Designing a nanobody against a Streptomyces ROK family protein

The site on this Streptomyces ROK family protein poses a mixed chemical problem. Nonpolar side chains from helices and a strand lie close to both acidic and basic groups, so a binder has to cover greasy surface without leaving charges stranded. All the structures below are computed, and anything described as an effect on binding is likewise a prediction, with no measurement behind it.

The target sequence is: MPNDLVAALDIGGTKIAGALVDGGGGLLTRVQRPTPAREDATRMSAAVDAVLRELTEAPAWTRVAAVGIGSAGPV

The starting nanobody is: QVQLQESGGGLVQAGGSLRLSCAASGSILIILDMGWYRQAPGKQRELVAAISRFGSTTYANSVKGRFTISRDNAANTVYLQMNSLKPEDTAVYYCNVRANLRGGPVQNYWGQGTQVTVSS

In silico complex, binder last:
Amino acid sequence: MPNDLVAALDIGGTKIAGALVDGGGGLLTRVQRPTPAREDATRMSAAVDAVLRELTEAPAWTRVAAVGIGSAGPV
Amino acid sequence: QVQLQESGGGLVQAGGSLRLSCAASGSILIILDMGWYRQAPGKQRELVAAISRFGSTTYANSVKGRFTISRDNAANTVYLQMNSLKPEDTAVYYCNVRANLRGGPVQNYWGQGTQVTVSS
């Protein structure tokens, strides 16, 4: 179905961003959090989990067919 | 549908160790949380340990420092390393997976349970 969405997470140096993306590249839902200090693995995990969880609570989540996760460093 | 394959239970003496595994399979979009609950006869099912997709953990106070939860996201598998086992750890241990199938809501899925018996 052309209505399928992709959930995309981008773990960046300053922000952790999530979005639901349609077939034309449009963003339906955006979530972001500050990136914690890299050495604080516990806070990093919690922040990424929070972004993902918020995306799963969006009304459009039922249209998501794939999840992609990108990072500037090891995850 | 999601299928949960539990393993690793058994009989062990107090002070011993066991490692539980639970592999999830089926038409899964993403697994958010994985964990272990336990239930002794005549008692309510209680959380033992849970782990989020990115590694955040929660433990029952009674198992902190003795049990370690981990997960392998590529294998959709959760593990519970149980050290320094006590008779009060005797229970049926249930795998729990909070997951999303394509086109549906997030739901909880439960394993059949594996018996852990700790003799003193």

Residues are numbered sequentially along each chain, with no antibody numbering scheme. At the start, the binder's CDR1 lays L29, I30 and L32 against a nonpolar stretch that includes target L52 and V67. In CDR2, F54 rests on the helix carrying target S45, V48 and D49, while CDR3 reaches target W61 and D4. Each candidate is built on, and compared with, the best design so far, called the working design.

1. The predicted binding outcome for D33S+R53Y, with the starting design as the point of comparison, is a large loss. Binder D33 in CDR1 forms a salt bridge with target R53, and the binder's own R53 in CDR2 leans on target L52. The candidate has no reliable placement on the target. Serine cannot supply the charge for that bridge, but the tyrosine may be just as responsible. Neither substitution is kept.

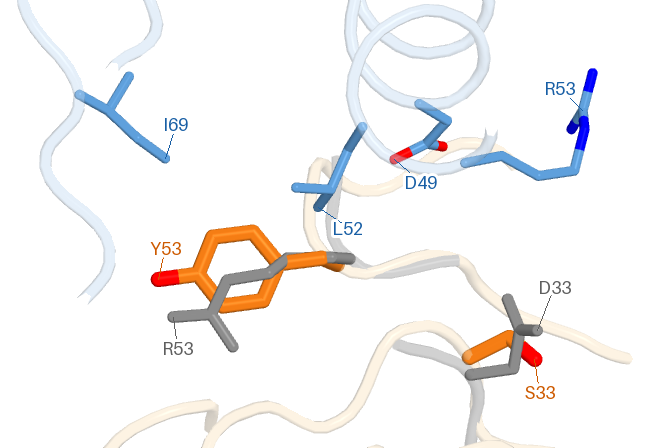
Binder substitutions R53Y and D33S near target D49, L52, R53 and I69, with old side chains gray, new ones orange and target residues blue. Throughout, dashed lines are the polar contacts of just the one model drawn; the text goes by what most predictions agree on, which may be fewer bonds.

2. Under F54V+G104S, interaction with the target is predicted to be disfavoured, and both substitutions are dropped. Binder F54 lies against target S45, V48, D49, L52 and I69, whereas G104 in CDR3 only grazes target T62. No trustworthy complex emerges. Valine plausibly covers too little of the surface under the phenyl ring, though serine could also disturb the loop.

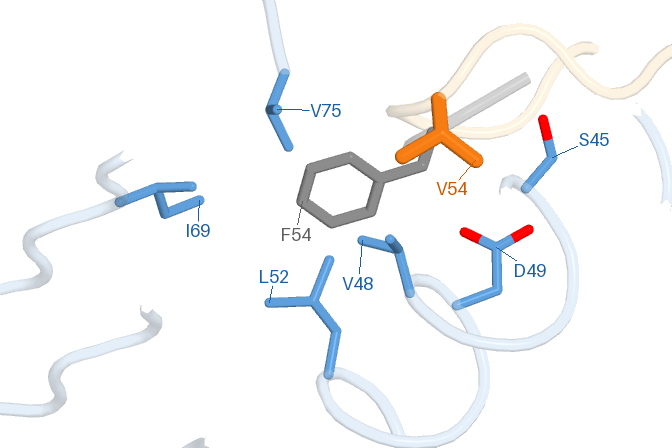
Binder F54V beside target S45, V48, D49, L52, I69 and V75.

3. If S52N+R98Q+N100Y were made, binding would be expected to improve, and this becomes the working design. In CDR3, binder R98 sits near the similarly charged target R53; neutral Q98 hydrogen-bonds to it instead. Binder N100 touches and hydrogen-bonds to target W61, while Y100 keeps the packing and bonds to the backbone of W61, T62 and V64. In CDR2, N52 still touches target D49 but lacks the serine's hydrogen bond. Relief of repulsion and new backbone bonds could both help, and this candidate cannot separate them.

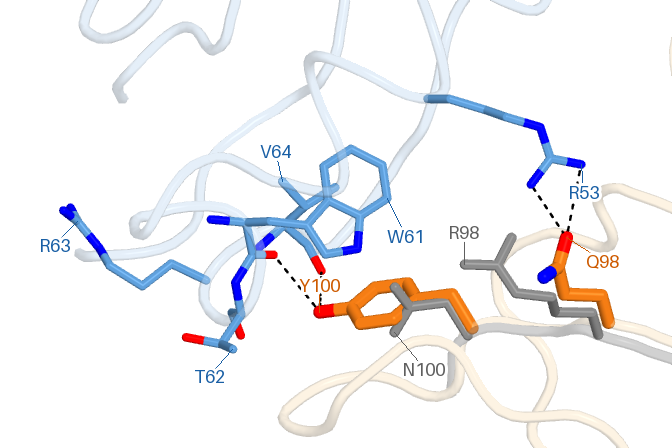
Binder N100Y and R98Q with target R53, W61, T62, R63 and V64.

4. Variant L29F, assessed against the target, shows a large loss in predicted affinity and is discarded. Binder L29 nestles against target V64 and A65, and with phenylalanine there the binder finds no dependable position. Both side chains are hydrophobic, so shape is the likelier problem: a rigid ring may not fit where a branched chain does.

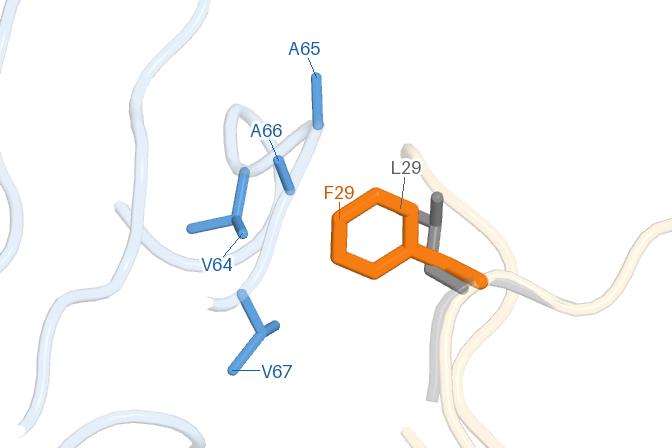
Binder L29F, laid onto the earlier design's pose, with target V64, A65, A66 and V67.

5. The computed binding outcome for N52S+Y100N, relative to the working design, is a wash, so N52 and Y100 stay. Binder S52 recovers its hydrogen bond to target D49, and N100 retains contact with target W61 while giving up the tyrosine's wider backbone bonding. Binder I30 and L32 regain target L52 and T56, respectively. Only R98Q distinguishes this candidate from the start, which suggests that it supplies much of the gain in candidate 3.

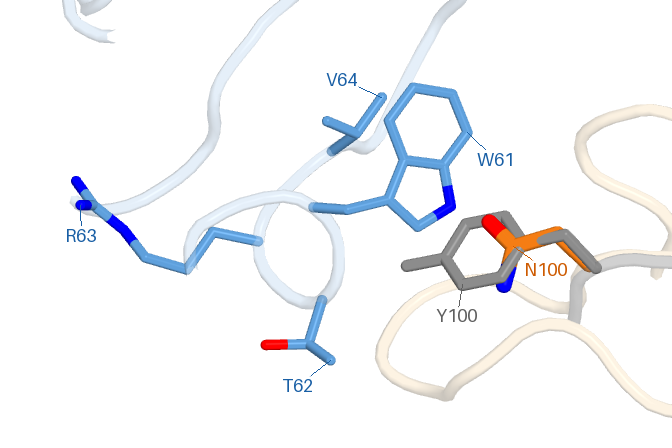
Binder Y100N with target W61, T62, R63 and V64.

6. Under F54V+Y100N, the modelled interaction is strongly disfavoured, and the pair is set aside. The substitutions remove the binder's ring from the target patch around V48 and L52, and its tyrosine from the backbone around target T62. No convincing arrangement remains. Since Y100N is tolerated in candidate 5, suspicion again falls on F54V, although it is not isolated.

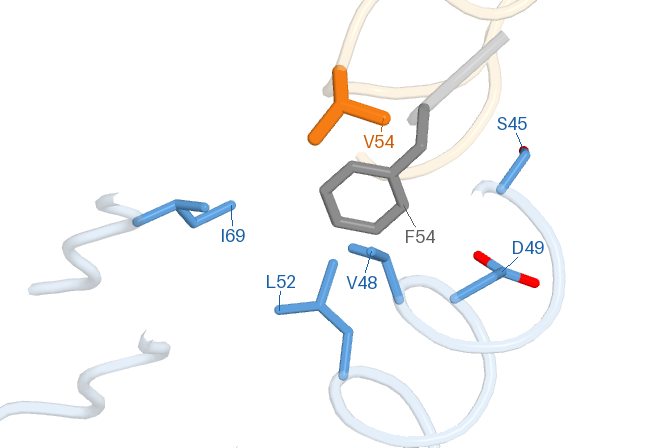
Binder F54V with target S45, V48, D49, L52 and I69.

7. If L29S were made, binding is predicted to be severely compromised, so leucine stays. Serine is small and polar, a poor replacement for the binder's nonpolar contact with target V64 and A65, and the candidate cannot be placed with confidence. Together with L29F, this suggests that the position needs both hydrophobicity and a particular size.

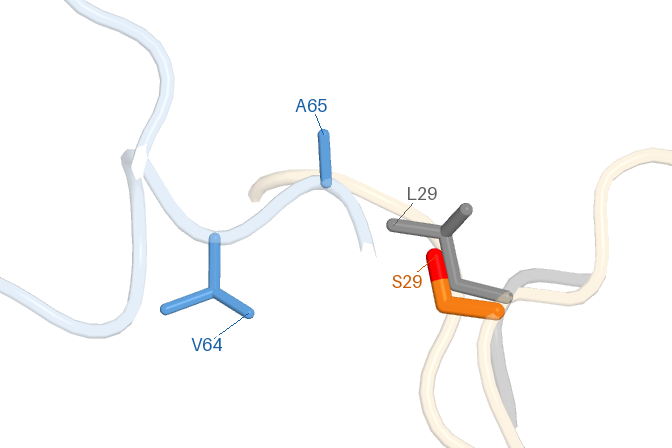
Binder L29S beside target V64 and A65.

8. Variant G103N gives a large loss in computed affinity and is not adopted. Binder G103 in CDR3 merely brushes target T62, yet the asparagine version has no well-defined complex. So faint a contact does not explain the result; an effect on loop shape is one possibility.

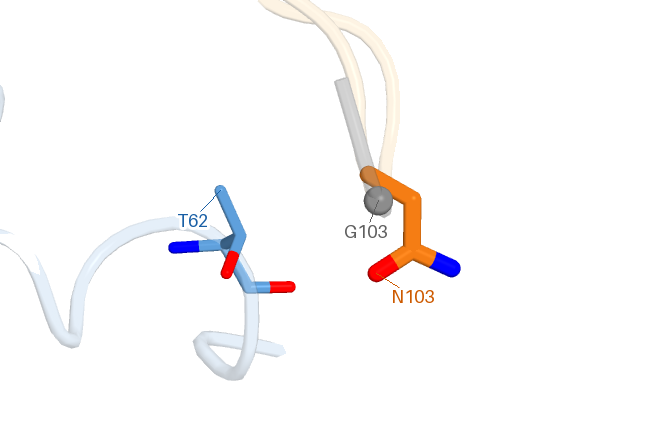
Binder G103N near target T62.

9. The predicted binding outcome for L32M+G103P, against the working design, is a gain, and both are carried forward. Binder L32 touches target L52 and R53, whereas the more flexible M32 lies along target S45, V48, D49 and L52. Binder P103 makes no lasting contact, but may restrain its loop. Neither can take the credit alone.

The whole binder also shifts. Its L29 picks up target W61, I30 reaches target I69, and N52 leaves target D49 to hydrogen-bond with the backbone of A41. Binder D33 loses both its salt bridge to target R53 and its unfavourable proximity to D49. Binder F54 now sits among target I11, A41, M44, S45 and V48, and Y100 moves over to target D49, L52 and T56.

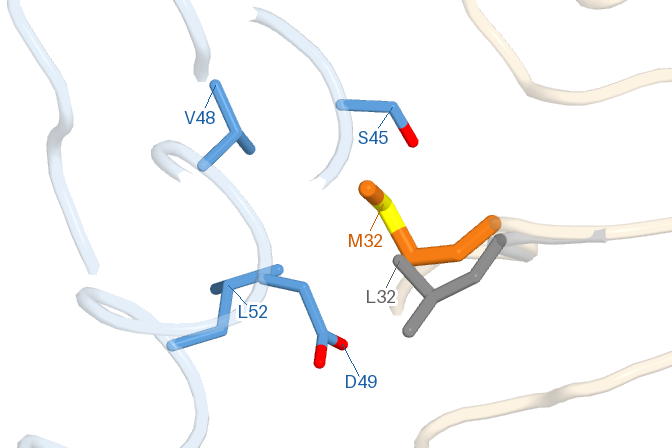
Binder L32M with target S45, V48, D49 and L52, the old binder laid onto the new pose.

10. Under Q98N+R102M, interaction is expected to be heavily disfavoured, and the working design stands. Binder Q98 now only skims target D49 and R53, and R102 rests against target A65. The candidate has no credible placement. Shortening one CDR3 side chain or removing the other's charge might matter, but these modest contacts do not say which.

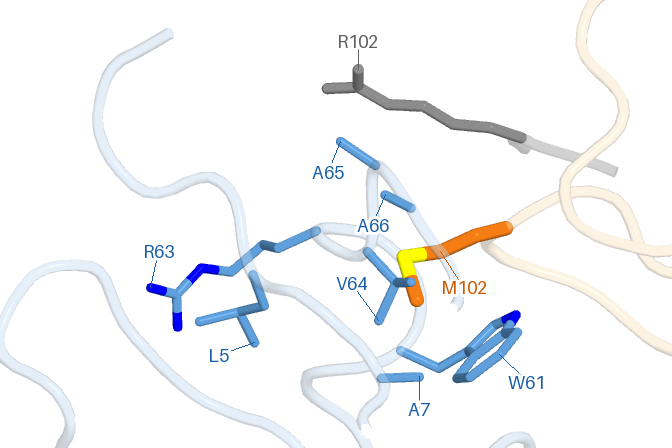
Binder R102M, laid onto the earlier design's pose, with target L5, A7, W61, R63, V64, A65 and A66.

11. If N52S were made, binding would, by prediction, be badly compromised, so asparagine is retained. Binder N52 touches target S45 and hydrogen-bonds to the backbone of A41. The shorter serine bonds to S45 instead, while binder M32 loses target S45 and F54 loses A41. The amide's reach appears to matter in the shifted pose, even though serine is tolerated in the earlier arrangement of candidate 5.

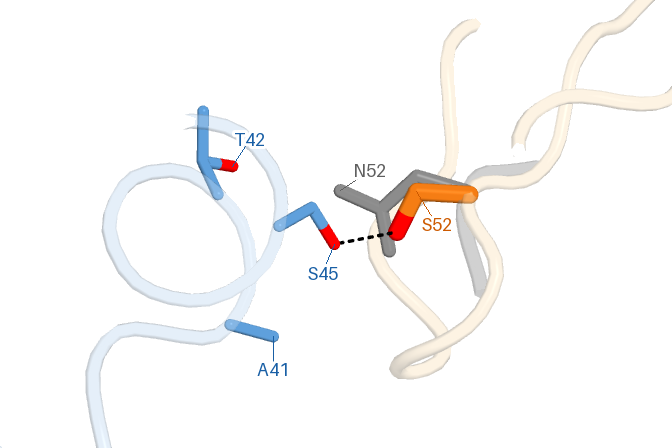
Binder N52S with target A41, T42 and S45.

12. Variant M32W+F54L+S56T shows a large loss in modelled affinity, and none of it is kept. Binder M32 and F54 share the target helix around S45 and V48, while S56 touches target A41 and hydrogen-bonds to T42. No reliable complex is found. Tryptophan may crowd the helix, leucine may leave a gap, or threonine's methyl may obstruct the bond; their effects cannot be told apart.

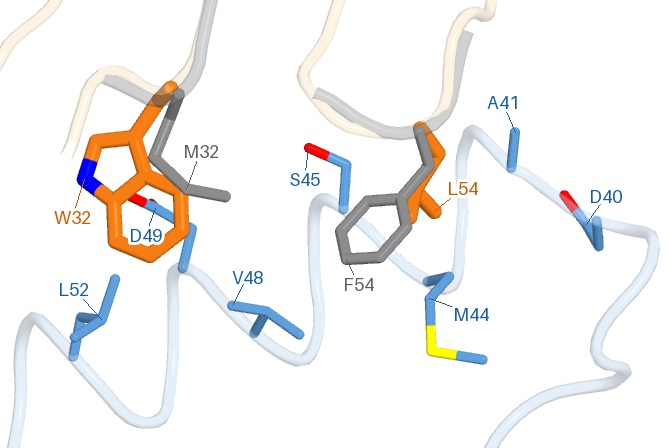
Binder F54L and M32W, laid onto the earlier design's pose, with target D40, A41, M44, S45, V48, D49 and L52.

13. The computed binding outcome for L29I+Y100R, compared with the working design, is a large loss, and both are dropped. Binder L29 spans target W61 and V64 through V67, but I29 keeps only A65. Binder Y100 hydrogen-bonds to target D49 and covers L52 and T56; R100 turns instead to the backbone of target W61, T62 and V64. The binder shifts, with I30 losing target I69, M32 sliding from target S45 and V48 to R53 and T56, and D33 again nearing the acidic D49. The new hydrogen bonds apparently cannot repay the lost packing and renewed repulsion.

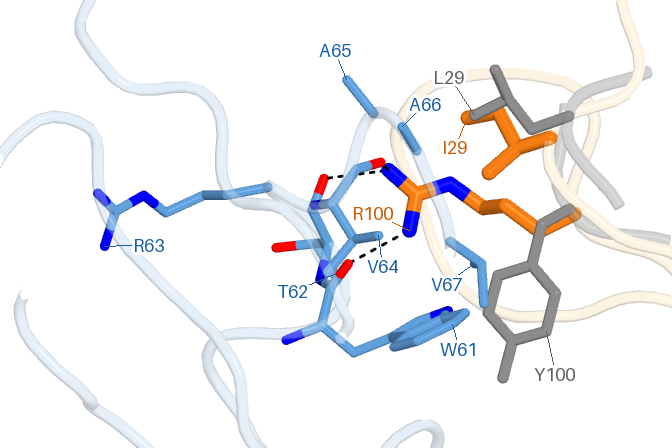
Binder Y100R and L29I with target W61, T62, R63, V64, A65, A66 and V67, the old binder laid onto the new pose.

14. Under N52D+Y100F, interaction is predicted to be strongly disfavoured, leaving the working design unchanged. Aspartate lacks the amide donor that binder N52 can offer the backbone of target A41. Phenylalanine keeps the ring of binder Y100 but lacks a hydroxyl for target D49. The candidate has no dependable pose, and either missing donor could be the cause.

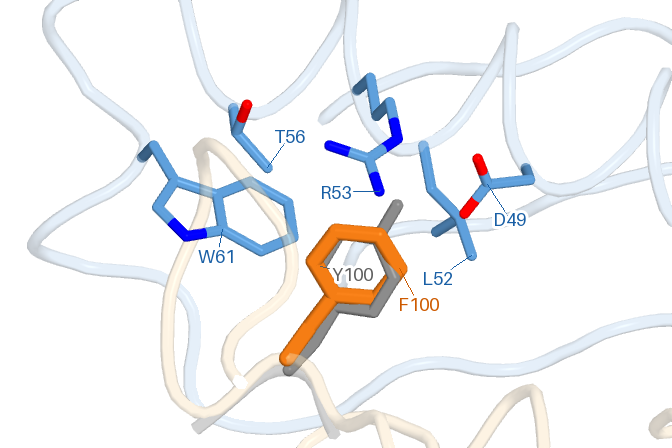
Binder Y100F, laid onto the earlier design's pose, with target D49, L52, R53, T56 and W61.

15. If Q98R were made, binding would be expected to improve, and arginine enters the working design. Binder Q98 hardly reaches target D49 or R53, whereas R98 forms a salt bridge with D49. It is still close to the positive target R53, and binder M32 loses target S45 and L52, but the bridge seems to outweigh these costs. This reverses a substitution from candidate 3, probably because the shifted pose gives arginine an acidic partner it lacks at the start.

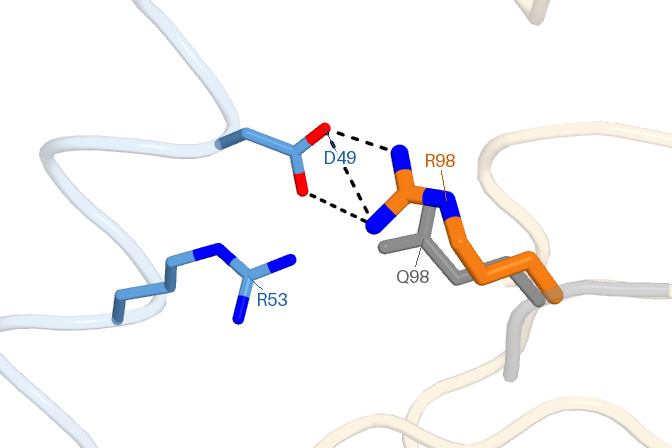
Binder Q98R with target D49 and R53.

16. Variant L29S+S56H+Y100N suffers a large loss in predicted affinity and is not taken up. It shrinks binder L29, which lies across target W61 and V64 through V67, and removes the Y100 ring from target L52 and T56. It also puts a bulky histidine where binder S56 bonds to target T42. No convincing complex forms. L29S is damaging alone in candidate 7, but here all three may contribute.

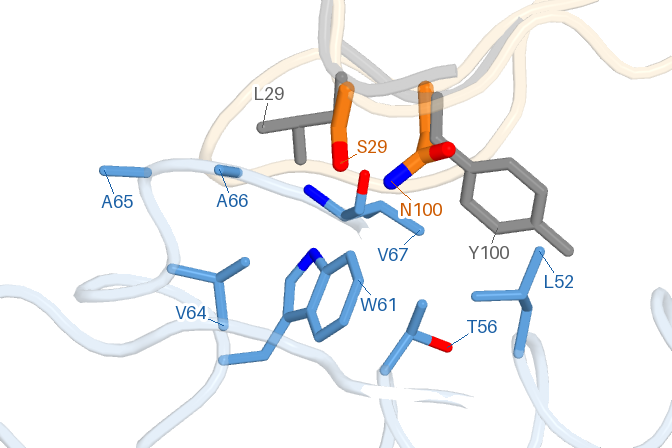
Binder L29S and Y100N, laid onto the earlier design's pose, with target L52, T56, W61, V64, A65, A66 and V67.

The best design overall is candidate 15, which differs from the start by L32M+S52N+N100Y+G103P. It is predicted to bind far better than the starting nanobody, with moderate confidence in the modelled interface.

Its sequence is: QVQLQESGGGLVQAGGSLRLSCAASGSILIIMDMGWYRQAPGKQRELVAAINRFGSTTYANSVKGRFTISRDNAANTVYLQMNSLKPEDTAVYYCNVRAYLRPGPVQNYWGQGTQVTVSS

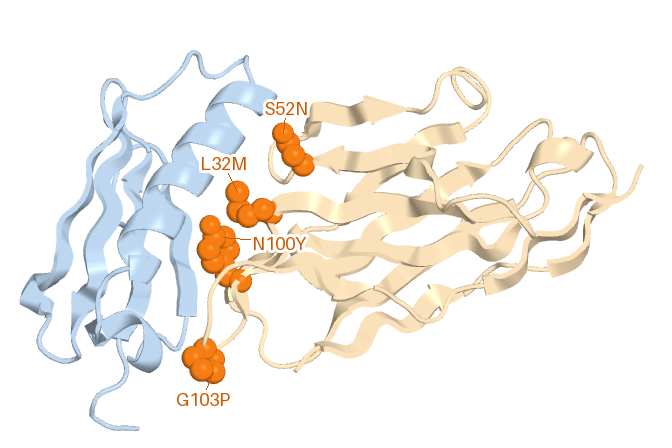
The final complex, with the target pale blue, the binder pale orange and the side chains that differ from the start as orange spheres.

For this target, the predictions favour a binder with closely fitted nonpolar contacts. Leucine at binder position 29 covers target W61 and V64 through V67, with I30 alongside on V67 and I69. On the helix, binder M32 meets V48 and D49, and the ring of F54 lies among I11, A41, M44, S45 and V48. The support for M32, P103 and F54 comes only from combined substitutions.

Around this core, the predictions favour polar groups that reach specific partners: binder N52 to the backbone of target A41, S56 to T42, and both R98 and Y100 to D49, with the tyrosine also covering L52 and T56. Binder R102 pairs with target D4, and the G104 backbone bonds to W61. They argue against serine or phenylalanine at binder position 29, asparagine at 103, serine at 52 in the final pose and, less certainly, smaller side chains at 54. Arginine at 98 appears worthwhile only when it can reach target D49 to offset the nearby R53.